The target was the TfoX N-terminal domain-containing protein from Micrococcales, possibly one domain of a longer chain: MAAAERPARDALAARIRELLDGRVVREVSMFGSRAFMVDERMAVTAGKDGELLVHVAPSRHAELIESTAAEQAFMGERTMGPGWLHVAPEHVQAEDALQFWVDVSLERAG
The starting binder was a 67-residue minibinder: QEVIDLDALSEAEKRRVARRGREISRAKANVSFDELSREELLFVMAAGFYDAEKNGRNPMSADGLAQ

In silico complex, binder last:
């Protein structure tokens, strides 16, 4: 058995990579997470436990918090501010749910 | 396509990356992550993930904050 790795992160990253096929993407591995930079903008990041960090237009932040299960994203104790959302693993299991978040993240990259 | 792999750095290099990210975060504590440059953003996030990994925490959730 491999050491305590996170197959949930890898599975989510593979799904994201497939949804971003055909775009200019740079992937960054950051100590358990995998960030997807689209056109030099961080669009989404797969967290070590299968959670999703989503970068959206700041104007969409409040409505998405209100209308979905997304939460304000933090980096440690520091808020990431408007436009950065955290989505728990259970809310990105369905493919249409993940597609939605990837599409929203690309509204600014497109 | 390029893959940047911070996990492949030596421990000394990882500590330098984390130190740089913490310095940026402190210097720009009142700046939205949207206003950081791409490089600054990556350093700040790398520091957060590095510190959380050492403490076994998820850095992106509000669960560890007093509210």
């Amino acid at each position: 058995m491999a050491a305590a790795e996170r197959p949930a992160r890898d599975a989510l990253a593979a799904r994201i990579r497939e949804l971003l096929d055909g775009r200019v993407v740079r992937e960054v591995s950051m100590f358990g997470s995998r960030a997807f930079m689209v056109d030099e903008r961080m669009a989404v990041t797969a967290g070590k436990d299968g959670e999703l960090l989503v970068h959206v237009a700041p104007s969409r932040h409040a409505e998405l918090i209100e209308s979905t299960a997304a939460e304000q994203a933090f980096m440690g104790e520091r808020t990431m501010g408007p436009g950065w959302l955290h989505v728990a693993p259970e809310h990105v299991q369905a493919e249409d749910a993940l597609q939605f978040w990837v599409d929203v993240s690309l509204e600014r990259a497109g | 396509q390029e893959v940047i792999d911070l996990d492949a750095l030596s421990e000394a290099e990882k500590r330098r990356v984390a130190r740089r990210g913490r310095e940026i975060s402190r210097a720009k504590a009142n700046v939205s992550f949207d206003e950081l440059s791409r490089e600054e953003l990556l350093f700040v996030m790398a520091a957060g993930f590095y510190d959380a990994e050492k403490n076994g925490r998820n850095p992106m959730s509000a669960d560890g904050l007093a509210q």

The site ran along an exposed target strand, Val25 to Ser29, and onto a greasy patch formed by Met30, Phe31, Met42, Met75, Met80 and Trp84. Charged and polar residues bordered it, among them Arg6, Glu40, Lys48, Glu51, Glu77 and Arg78. In the starting design, binder residues Glu2, Ile4 and Leu6 paired backbone to backbone with the target's Glu27 and Ser29. The binder's second helix laid Leu41, Leu42, Met45 and Phe49 over the greasy patch, and its closing loop, from Asn58 onward, ran past Glu51, Phe74 and Gly76. All structures were modelled, and every statement about binding was a prediction drawn from those models, not a measurement. Each trial was compared with the best design so far, called the working design.

Trial 1 combined Leu42Phe + Met45Tyr, both on the second helix. Leu42 had packed against the target's Val28, and Met45 against Met30, Met42 and Met75. On a quick pass, the pair seemed binding-neutral by prediction, and the working design stayed as it was. Phe42 added Met30 to its contacts. Tyr45 spread over Thr45, Leu53, Met80 and Trp84 as well, with a hydrogen bond to Thr45. Elsewhere, binder Arg38 lost its packing on Met37 and Pro59 its packing on Met75, which may have offset the gains.

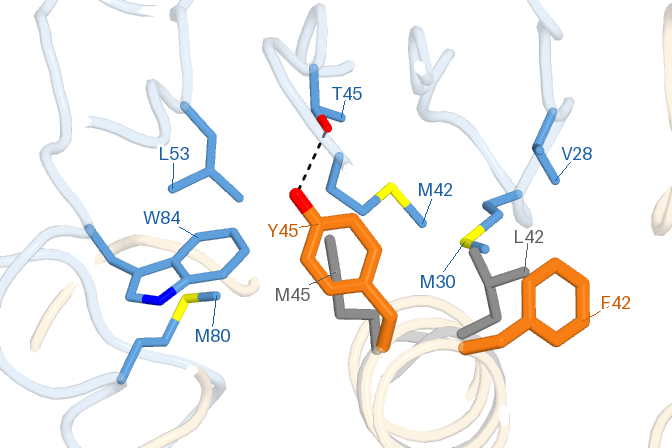
Leu42Phe and Met45Tyr, drawn with the target's Val28, Met30, Met42, Thr45, Leu53, Met80 and Trp84; the old side chains are gray, the new ones orange and the target's residues blue. Throughout, dashed lines are the polar contacts of just the one model drawn; only those that persist from model to model count as bonds in the text.

Trial 2 paired Lys14Val, on the first helix, with Ala29His, in the loop after it. Lys14 had lain against the target's Phe31, while Ala29 had only brushed Arg78. Against the target, this variant was predicted to perform far worse than the working design, which was kept. Neither new side chain could be placed reliably in the model, so the contacts offered no explanation and the two swaps could not be separated.

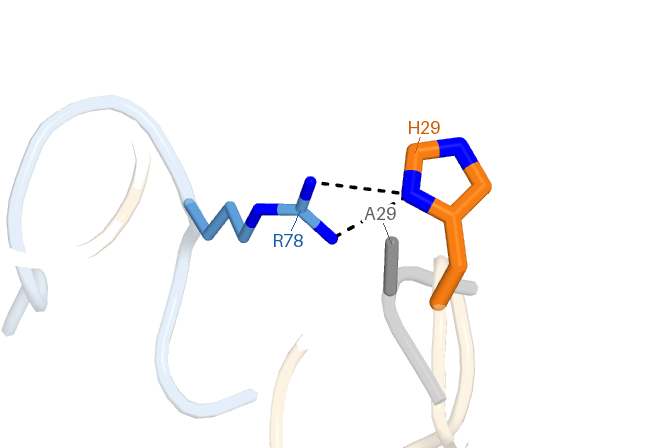
Ala29His, drawn with the target's Arg78.

Trial 3 returned to the second helix with Met45Phe + Gly48Val. Met45 had covered the target's Met30, Met42 and Met75; Gly48 had made slight contact with Met75. The binder bearing both swaps was predicted to engage the target about as tightly as the working design did, so nothing was carried forward. Phe45 kept all three methionines and added Leu53, Met80 and Trp84, and Val48 packed on Met75. Leu42, however, lost its packing on Val28. The larger greasy surface was probably compatible with the patch without being needed there.

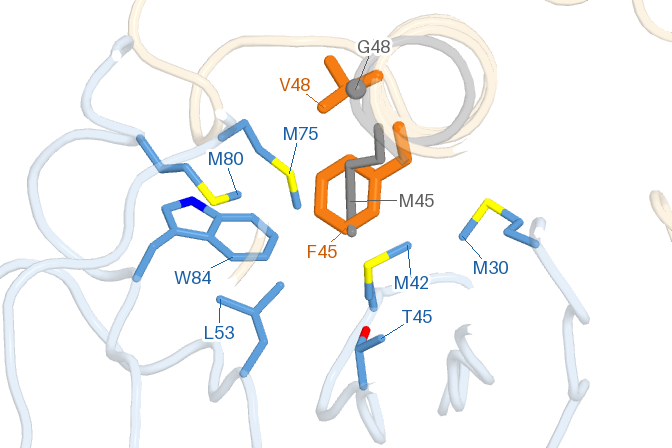
Met45Phe and Gly48Val, drawn with the target's Met30, Met42, Thr45, Leu53, Met75, Met80 and Trp84.

Trial 4 tested Leu41Ile + Leu65Ala. Leu41, on the second helix, had packed on the target's Met42 and Trp84; Leu65, in the closing loop, had packed on Phe74 and Glu77. The predicted verdict for this variant was neutral for binding, and the working design stood. Ile41 kept Trp84 but lost Met42, and Ala65 was left with a faint touch on Glu77. Since isoleucine is as greasy as leucine, it probably preserved enough of the contact at position 41.

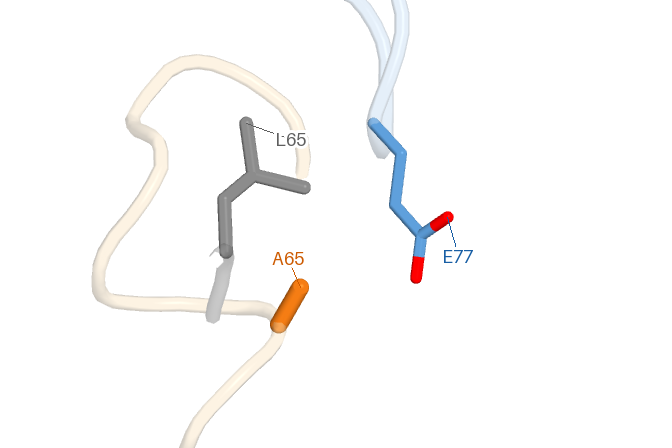
Leu65Ala, shown with the old binder laid onto the new pose, and the target's Glu77.

Trial 5 changed the same helix position differently, as Leu41Arg + Pro59Glu. Leu41 had covered Met42 and Trp84, while Pro59 had packed on Met75 and shared a backbone hydrogen bond with the target's Gly76. The annotation for predicted affinity was a large decline from the working design, which was retained. Arg41 held no steady contact. Glu59 kept the backbone bond and added a side-chain hydrogen bond to the backbone of Gly76. A likely reason was the charged arginine replacing a greasy side chain beside Met42 and Trp84, although Pro59Glu could have contributed.

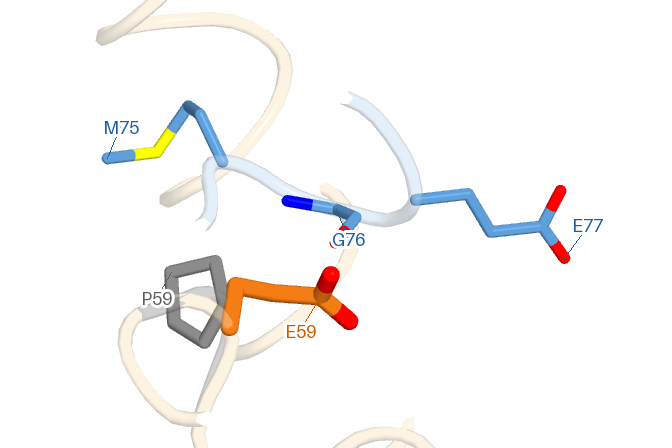
Pro59Glu, drawn with the target's Met75, Gly76 and Glu77.

Trial 6 made three swaps, Phe33Trp + Leu42Asp + Ala46Tyr. Phe33, in the loop before the second helix, had packed on the target's Met75, Arg78, Met80 and Trp84. Leu42 had packed on Val28, and Ala46 had lightly touched Met30 and Phe31. A quick pass suggested that the combination would hurt binding badly, again by prediction, and it was dropped. Trp33 kept only Met75 and Met80, Asp42 merely grazed Arg26 and Met37, and Tyr46 packed on Met30 and Phe31. Putting a charge at position 42, where leucine had met a valine, was one plausible cause, but the three effects could not be told apart.

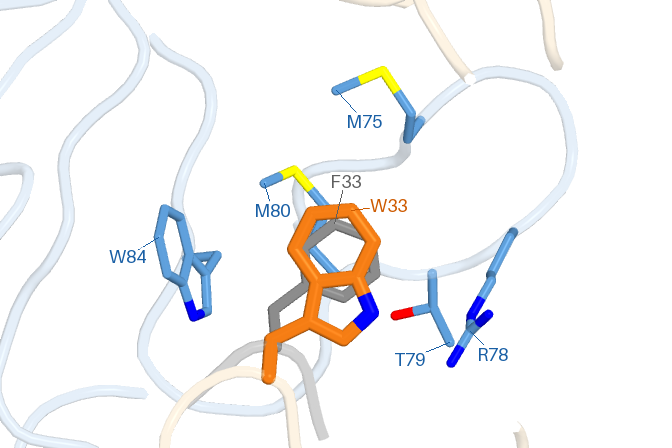
Phe33Trp, drawn with the target's Met75, Arg78, Thr79, Met80 and Trp84.

Trial 7 joined Leu42Ile to Met60Phe. Leu42 had packed on the target's Val28; Met60, in the closing loop, had packed on Glu51 and Leu53 and bonded backbone to backbone with Phe74. Against the target, the variant was predicted to perform on par with the working design, which did not change. Ile42 kept Val28. Phe60 kept everything Met60 had and added Met75 and His86, but binder Glu53 lost its salt bridge with Lys48, and Pro59 its packing on Met75. Both new residues were still greasy, which fitted the small effect.

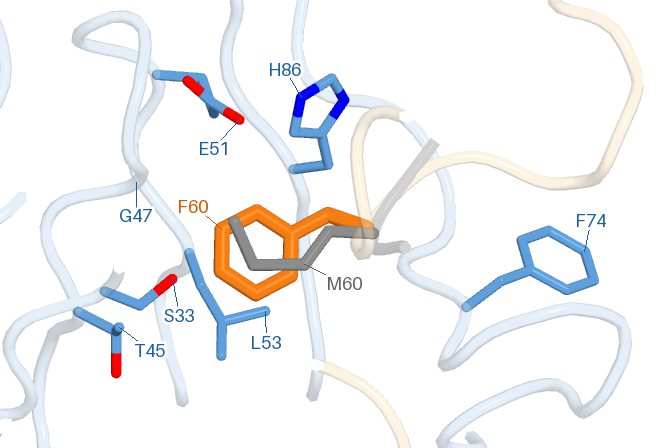
Met60Phe, drawn with the target's Ser33, Thr45, Gly47, Glu51, Leu53, Phe74 and His86.

Trial 8 repeated Met60Phe, now with Ala62Pro. Met60 had the same contacts as before, and Ala62 had only skimmed the target's Phe74. This binder, too, was predicted to hold the target about as tightly as the working design, and was not carried forward. Phe60 again kept Glu51, Leu53 and the backbone bond to Phe74 while reaching His86, and Pro62 packed on Phe74. Leu42 lost Val28 and Pro59 lost Met75, so local gains may again have been balanced by losses nearby.

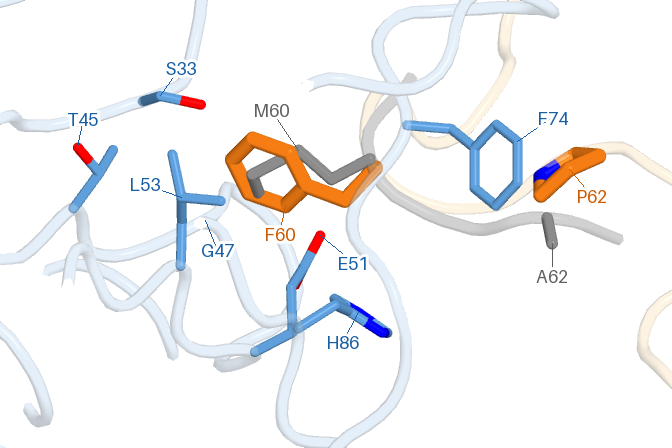
Met60Phe and Ala62Pro, drawn with the target's Ser33, Thr45, Gly47, Glu51, Leu53, Phe74 and His86.

Trial 9 introduced Val3Leu + Ser61Thr. Val3, on the binder's edge strand, had touched the target's Glu27 only lightly, and Ser61, in the closing loop, had done the same with Phe74 and His86. The predicted verdict was stabilizing for binding, and both swaps entered the working design. Leu3 packed on Glu27, Val28 and Arg34, and Thr61 packed on His86. Each new side chain was slightly larger than the old one, which probably let it reach more of the target, but the two contributions were not isolated.

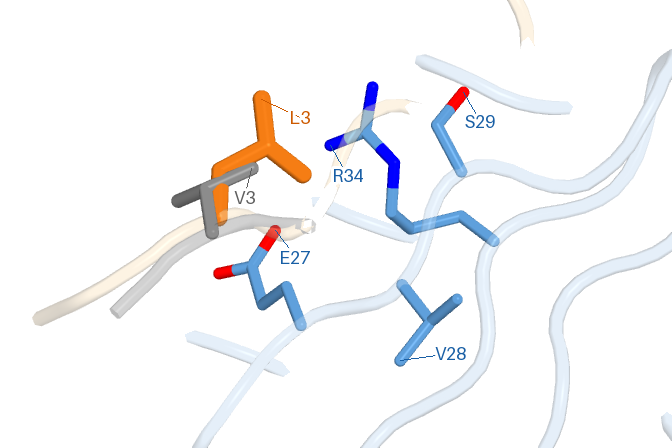
Val3Leu, drawn with the target's Glu27, Val28, Ser29 and Arg34.

Trial 10 added Pro59Ala + Asp63Gln to that design. Pro59 had packed on the target's Met75 and held the backbone bond to Gly76; Asp63 had no steady contact. The annotation for predicted affinity was an improvement over the working design, and both swaps were kept. Ala59 gave up Met75 but retained the Gly76 bond, while Gln63 packed on Glu77. Replacing a negative aspartate with a neutral, longer glutamine probably made an approach to Glu77 easier, though the share owed to each swap remained unknown.

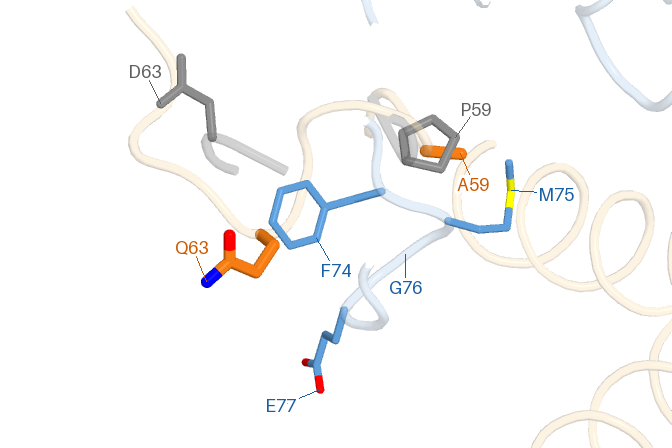
Pro59Ala and Asp63Gln, drawn with the target's Phe74, Met75, Gly76 and Glu77.

Trial 11 tried Asp34Asn + Asn55His. Asp34, in the loop before the second helix, had hydrogen-bonded to the target's His55 and Trp84; Asn55 had no steady contact. On a quick pass the pair seemed binding-neutral, as far as the prediction could tell, and the working design stayed. Asn34 kept both bonds and added one to the backbone of Pro82, while His55 of the binder still met nothing steadily. Asparagine is close to aspartate in size and also polar, which probably explained how easily it fitted.

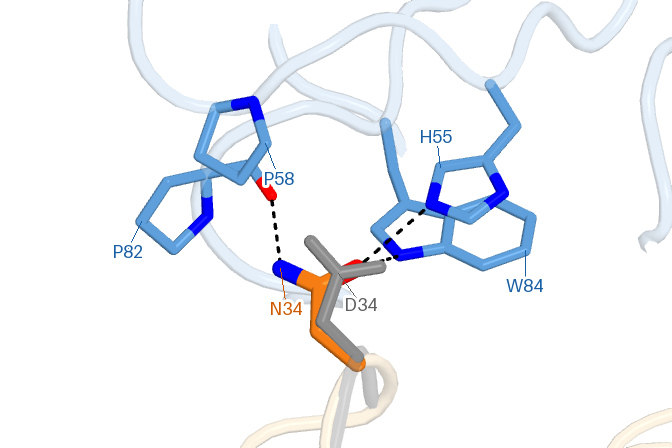
Asp34Asn, drawn with the target's His55, Pro58, Pro82 and Trp84.

Trial 12 changed three positions, Leu3Glu + Arg38Ser + Phe49Tyr. Leu3 had packed on the target's Glu27, Val28 and Arg34. Arg38 had packed on Met37 and Glu40 with a salt bridge to Glu40, and Phe49 had packed on Met30, Ser33 and Met75. Against the target, the variant was predicted to perform on par with the working design, which was left alone. Glu3 sat near the like charge of Glu27, Ser38 hydrogen-bonded to the backbone of Glu40, and Tyr49 covered Phe31, Ser33 and Met75. Why the lost packing and salt bridge cost so little was not clear from the contacts.

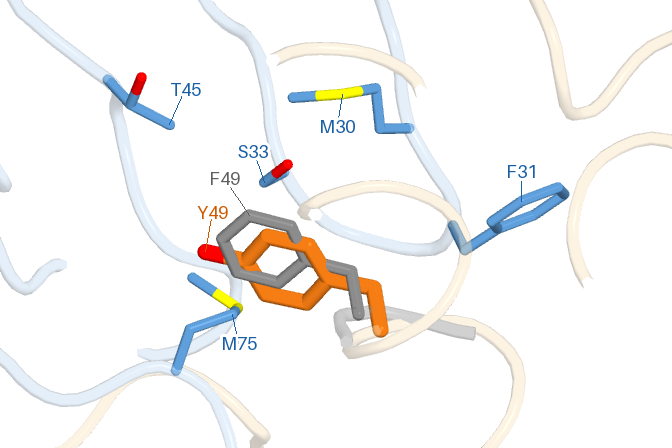
Phe49Tyr, drawn with the target's Met30, Phe31, Ser33, Thr45 and Met75.

Trial 13 took Asp34Asn again, this time with Lys54Arg. Asp34 still bonded to His55 and Trp84, and Lys54 touched nothing steadily. The resulting binder was predicted to engage the target as tightly as the working design, with no change carried forward. Asn34 once more kept both bonds and gained the backbone of Pro82. Arg54 made no steady contact, in keeping with a position that lay off the interface.

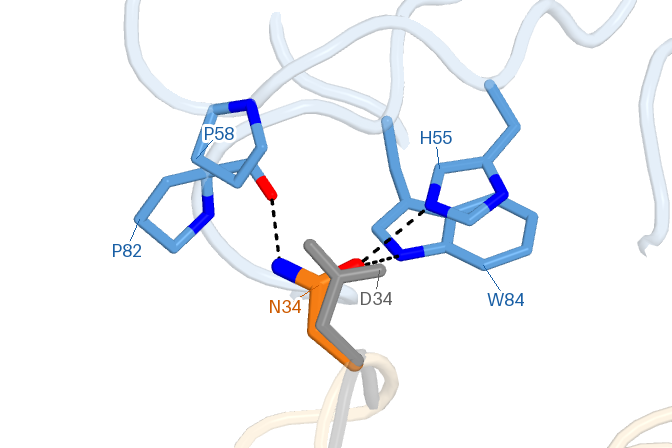
Asp34Asn, drawn with the target's His55, Pro58, Pro82 and Trp84.

Trial 14 combined Lys28Arg + Phe49Ile + Ala59Leu. Lys28 had bonded through its backbone to the target's Arg78, Phe49 had packed on Met30, Ser33 and Met75, and Ala59 had held the backbone bond to Gly76. The predicted verdict was strongly destabilizing for binding, and the variant was discarded. Arg28 kept its bond. Ile49 met Met30 and Phe31 but lost Ser33 and Met75. Leu59 packed on Met75 and Gly76 but lost the backbone bond, and neighbouring Met60 and Thr61 also lost contacts. The bulkier leucine may have disturbed the closing loop, though Phe49Ile could not be excluded.

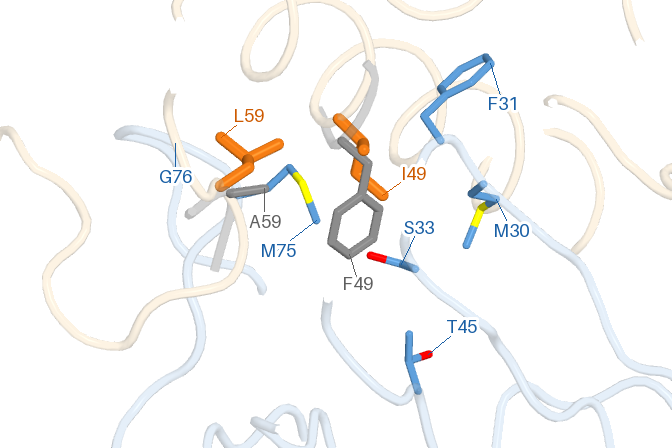
Phe49Ile and Ala59Leu, drawn with the target's Met30, Phe31, Ser33, Thr45, Met75 and Gly76.

Trial 15 tested Leu3Arg + Glu53Tyr + Met60Ser. Leu3 had packed on Glu27, Val28 and Arg34; Glu53, on the second helix, had formed salt bridges with the target's Arg6 and Lys48; Met60 had packed on Glu51 and Leu53 and bonded to the backbone of Phe74. The annotation for predicted affinity was a decline from the working design, which was kept. Arg3 gained a salt bridge with Glu27 but sat near Arg17 and Arg34, Tyr53 packed on Phe31 instead, and Ser60 held only Leu53. The loss of Glu53's negative charge opposite two positive residues was one likely contributor among three.

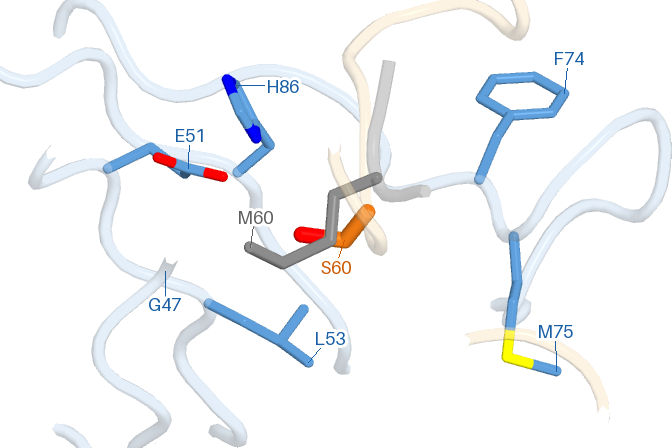
Met60Ser, drawn with the target's Gly47, Glu51, Leu53, Phe74, Met75 and His86.

Trial 16 paired Val31Ala, in the loop between the helices, with Lys54Arg. Val31 had bonded through its backbone to the target's Arg78, and Lys54 had no steady contact. A quick pass predicted no real effect on binding, and the working design stood. Ala31 kept the bond and Arg54 still touched nothing steadily. Because the bond at position 31 came from the backbone, trimming the side chain probably mattered little.

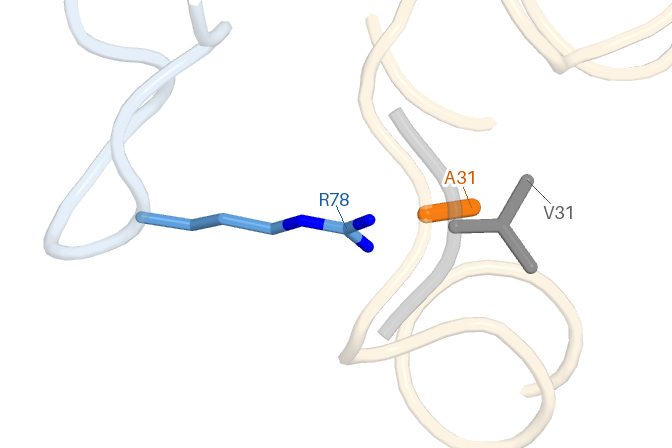
Val31Ala, drawn with the target's Arg78.

Trial 17 brought together Val31Ala + Asp34Asn + Leu42Ile. In the working design Val31 held its backbone bond to Arg78, Asp34 bonded to His55 and Trp84, and Leu42 only skimmed Val28, Met30, Met37 and Met42. Against the target, the variant was predicted to perform better than the working design, and all three swaps were carried forward. Ala31 kept its bond, Asn34 added the backbone of Pro82, and Ile42 packed on Val28. Binder Asn58 also gained Lys48 and Asp49, while Met60 lost its backbone bond to Phe74. Each swap had earlier looked neutral in other company, so the gain could be assigned only to the combination.

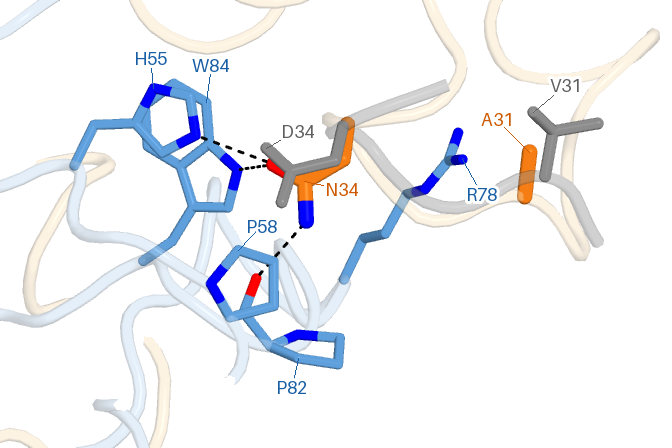
Val31Ala and Asp34Asn, drawn with the target's His55, Pro58, Arg78, Pro82 and Trp84.

Trial 18 applied Gln1Glu + Ala62Gly. Gln1, at the start of the chain, had lightly touched the target's Arg23, Val24 and Val25, and Ala62 had done the same with Gly76. The binder carrying both was predicted to engage the target less tightly than the working design, and was set aside. Glu1 touched only Val25, and Gly62 grazed Phe74 and Gly76. Phe33 lost a backbone bond to Met80, and Asn58 lost Lys48 and Asp49. The slight contacts at the swapped positions did not themselves explain the result.

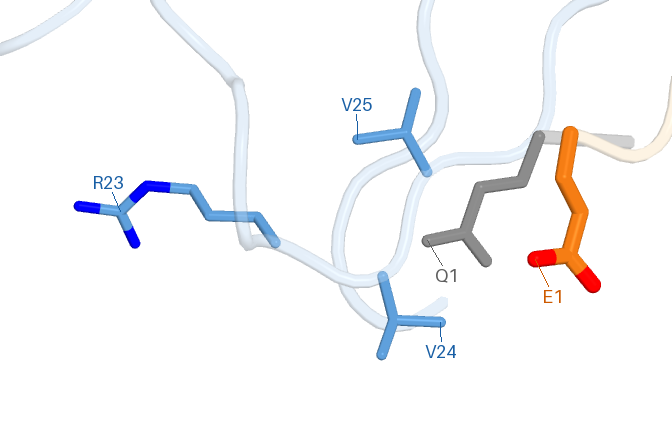
Gln1Glu, drawn with the target's Arg23, Val24 and Val25.

The best design overall was therefore the one from trial 17, carrying Val3Leu, Val31Ala, Asp34Asn, Leu42Ile, Pro59Ala, Ser61Thr and Asp63Gln. It was predicted to bind far better than the starting design, and its interface was modelled with confidence.
Final sequence: QELIDLDALSEAEKRRVARRGREISRAKANASFNELSREELIFVMAAGFYDAEKNGRNAMTAQGLAQ

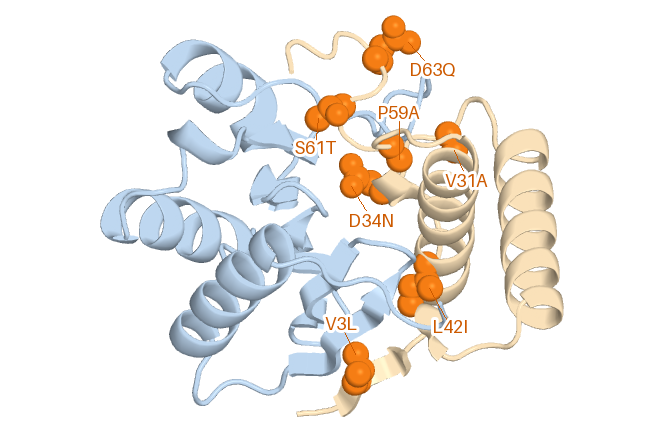
The whole final complex, with the target in pale blue, the binder in pale orange and the side chains that differ from the start as orange spheres.

Taken together, the predictions favored a binder that paired its edge strand with the target's Glu27 and Ser29 through the backbone of Glu2, Ile4 and Leu6, with leucine at position 3. The evidence there was mixed, since glutamate at position 3 was tolerated in one combination. Over the target's methionines and Trp84, greasy side chains suited positions 33, 41, 42, 45 and 49: isoleucine served at 41 and 42, and aromatic residues at 45 and, in one combination, 49. Charge at 41 or 42 was best avoided, as it appeared only in variants predicted to be far worse. Position 34 wanted a small polar residue facing His55 and Trp84, and position 53 probably a negative one facing Arg6 and Lys48. Positions 28 and 31 worked through their backbones, so their side chains seemed freer to vary. In the closing loop, alanine suited position 59, while glutamate and leucine there came only in poorly predicted combinations. Methionine or phenylalanine suited position 60, and neutral glutamine suited position 63 beside Glu77. Where swaps had been made together, these preferences remained provisional.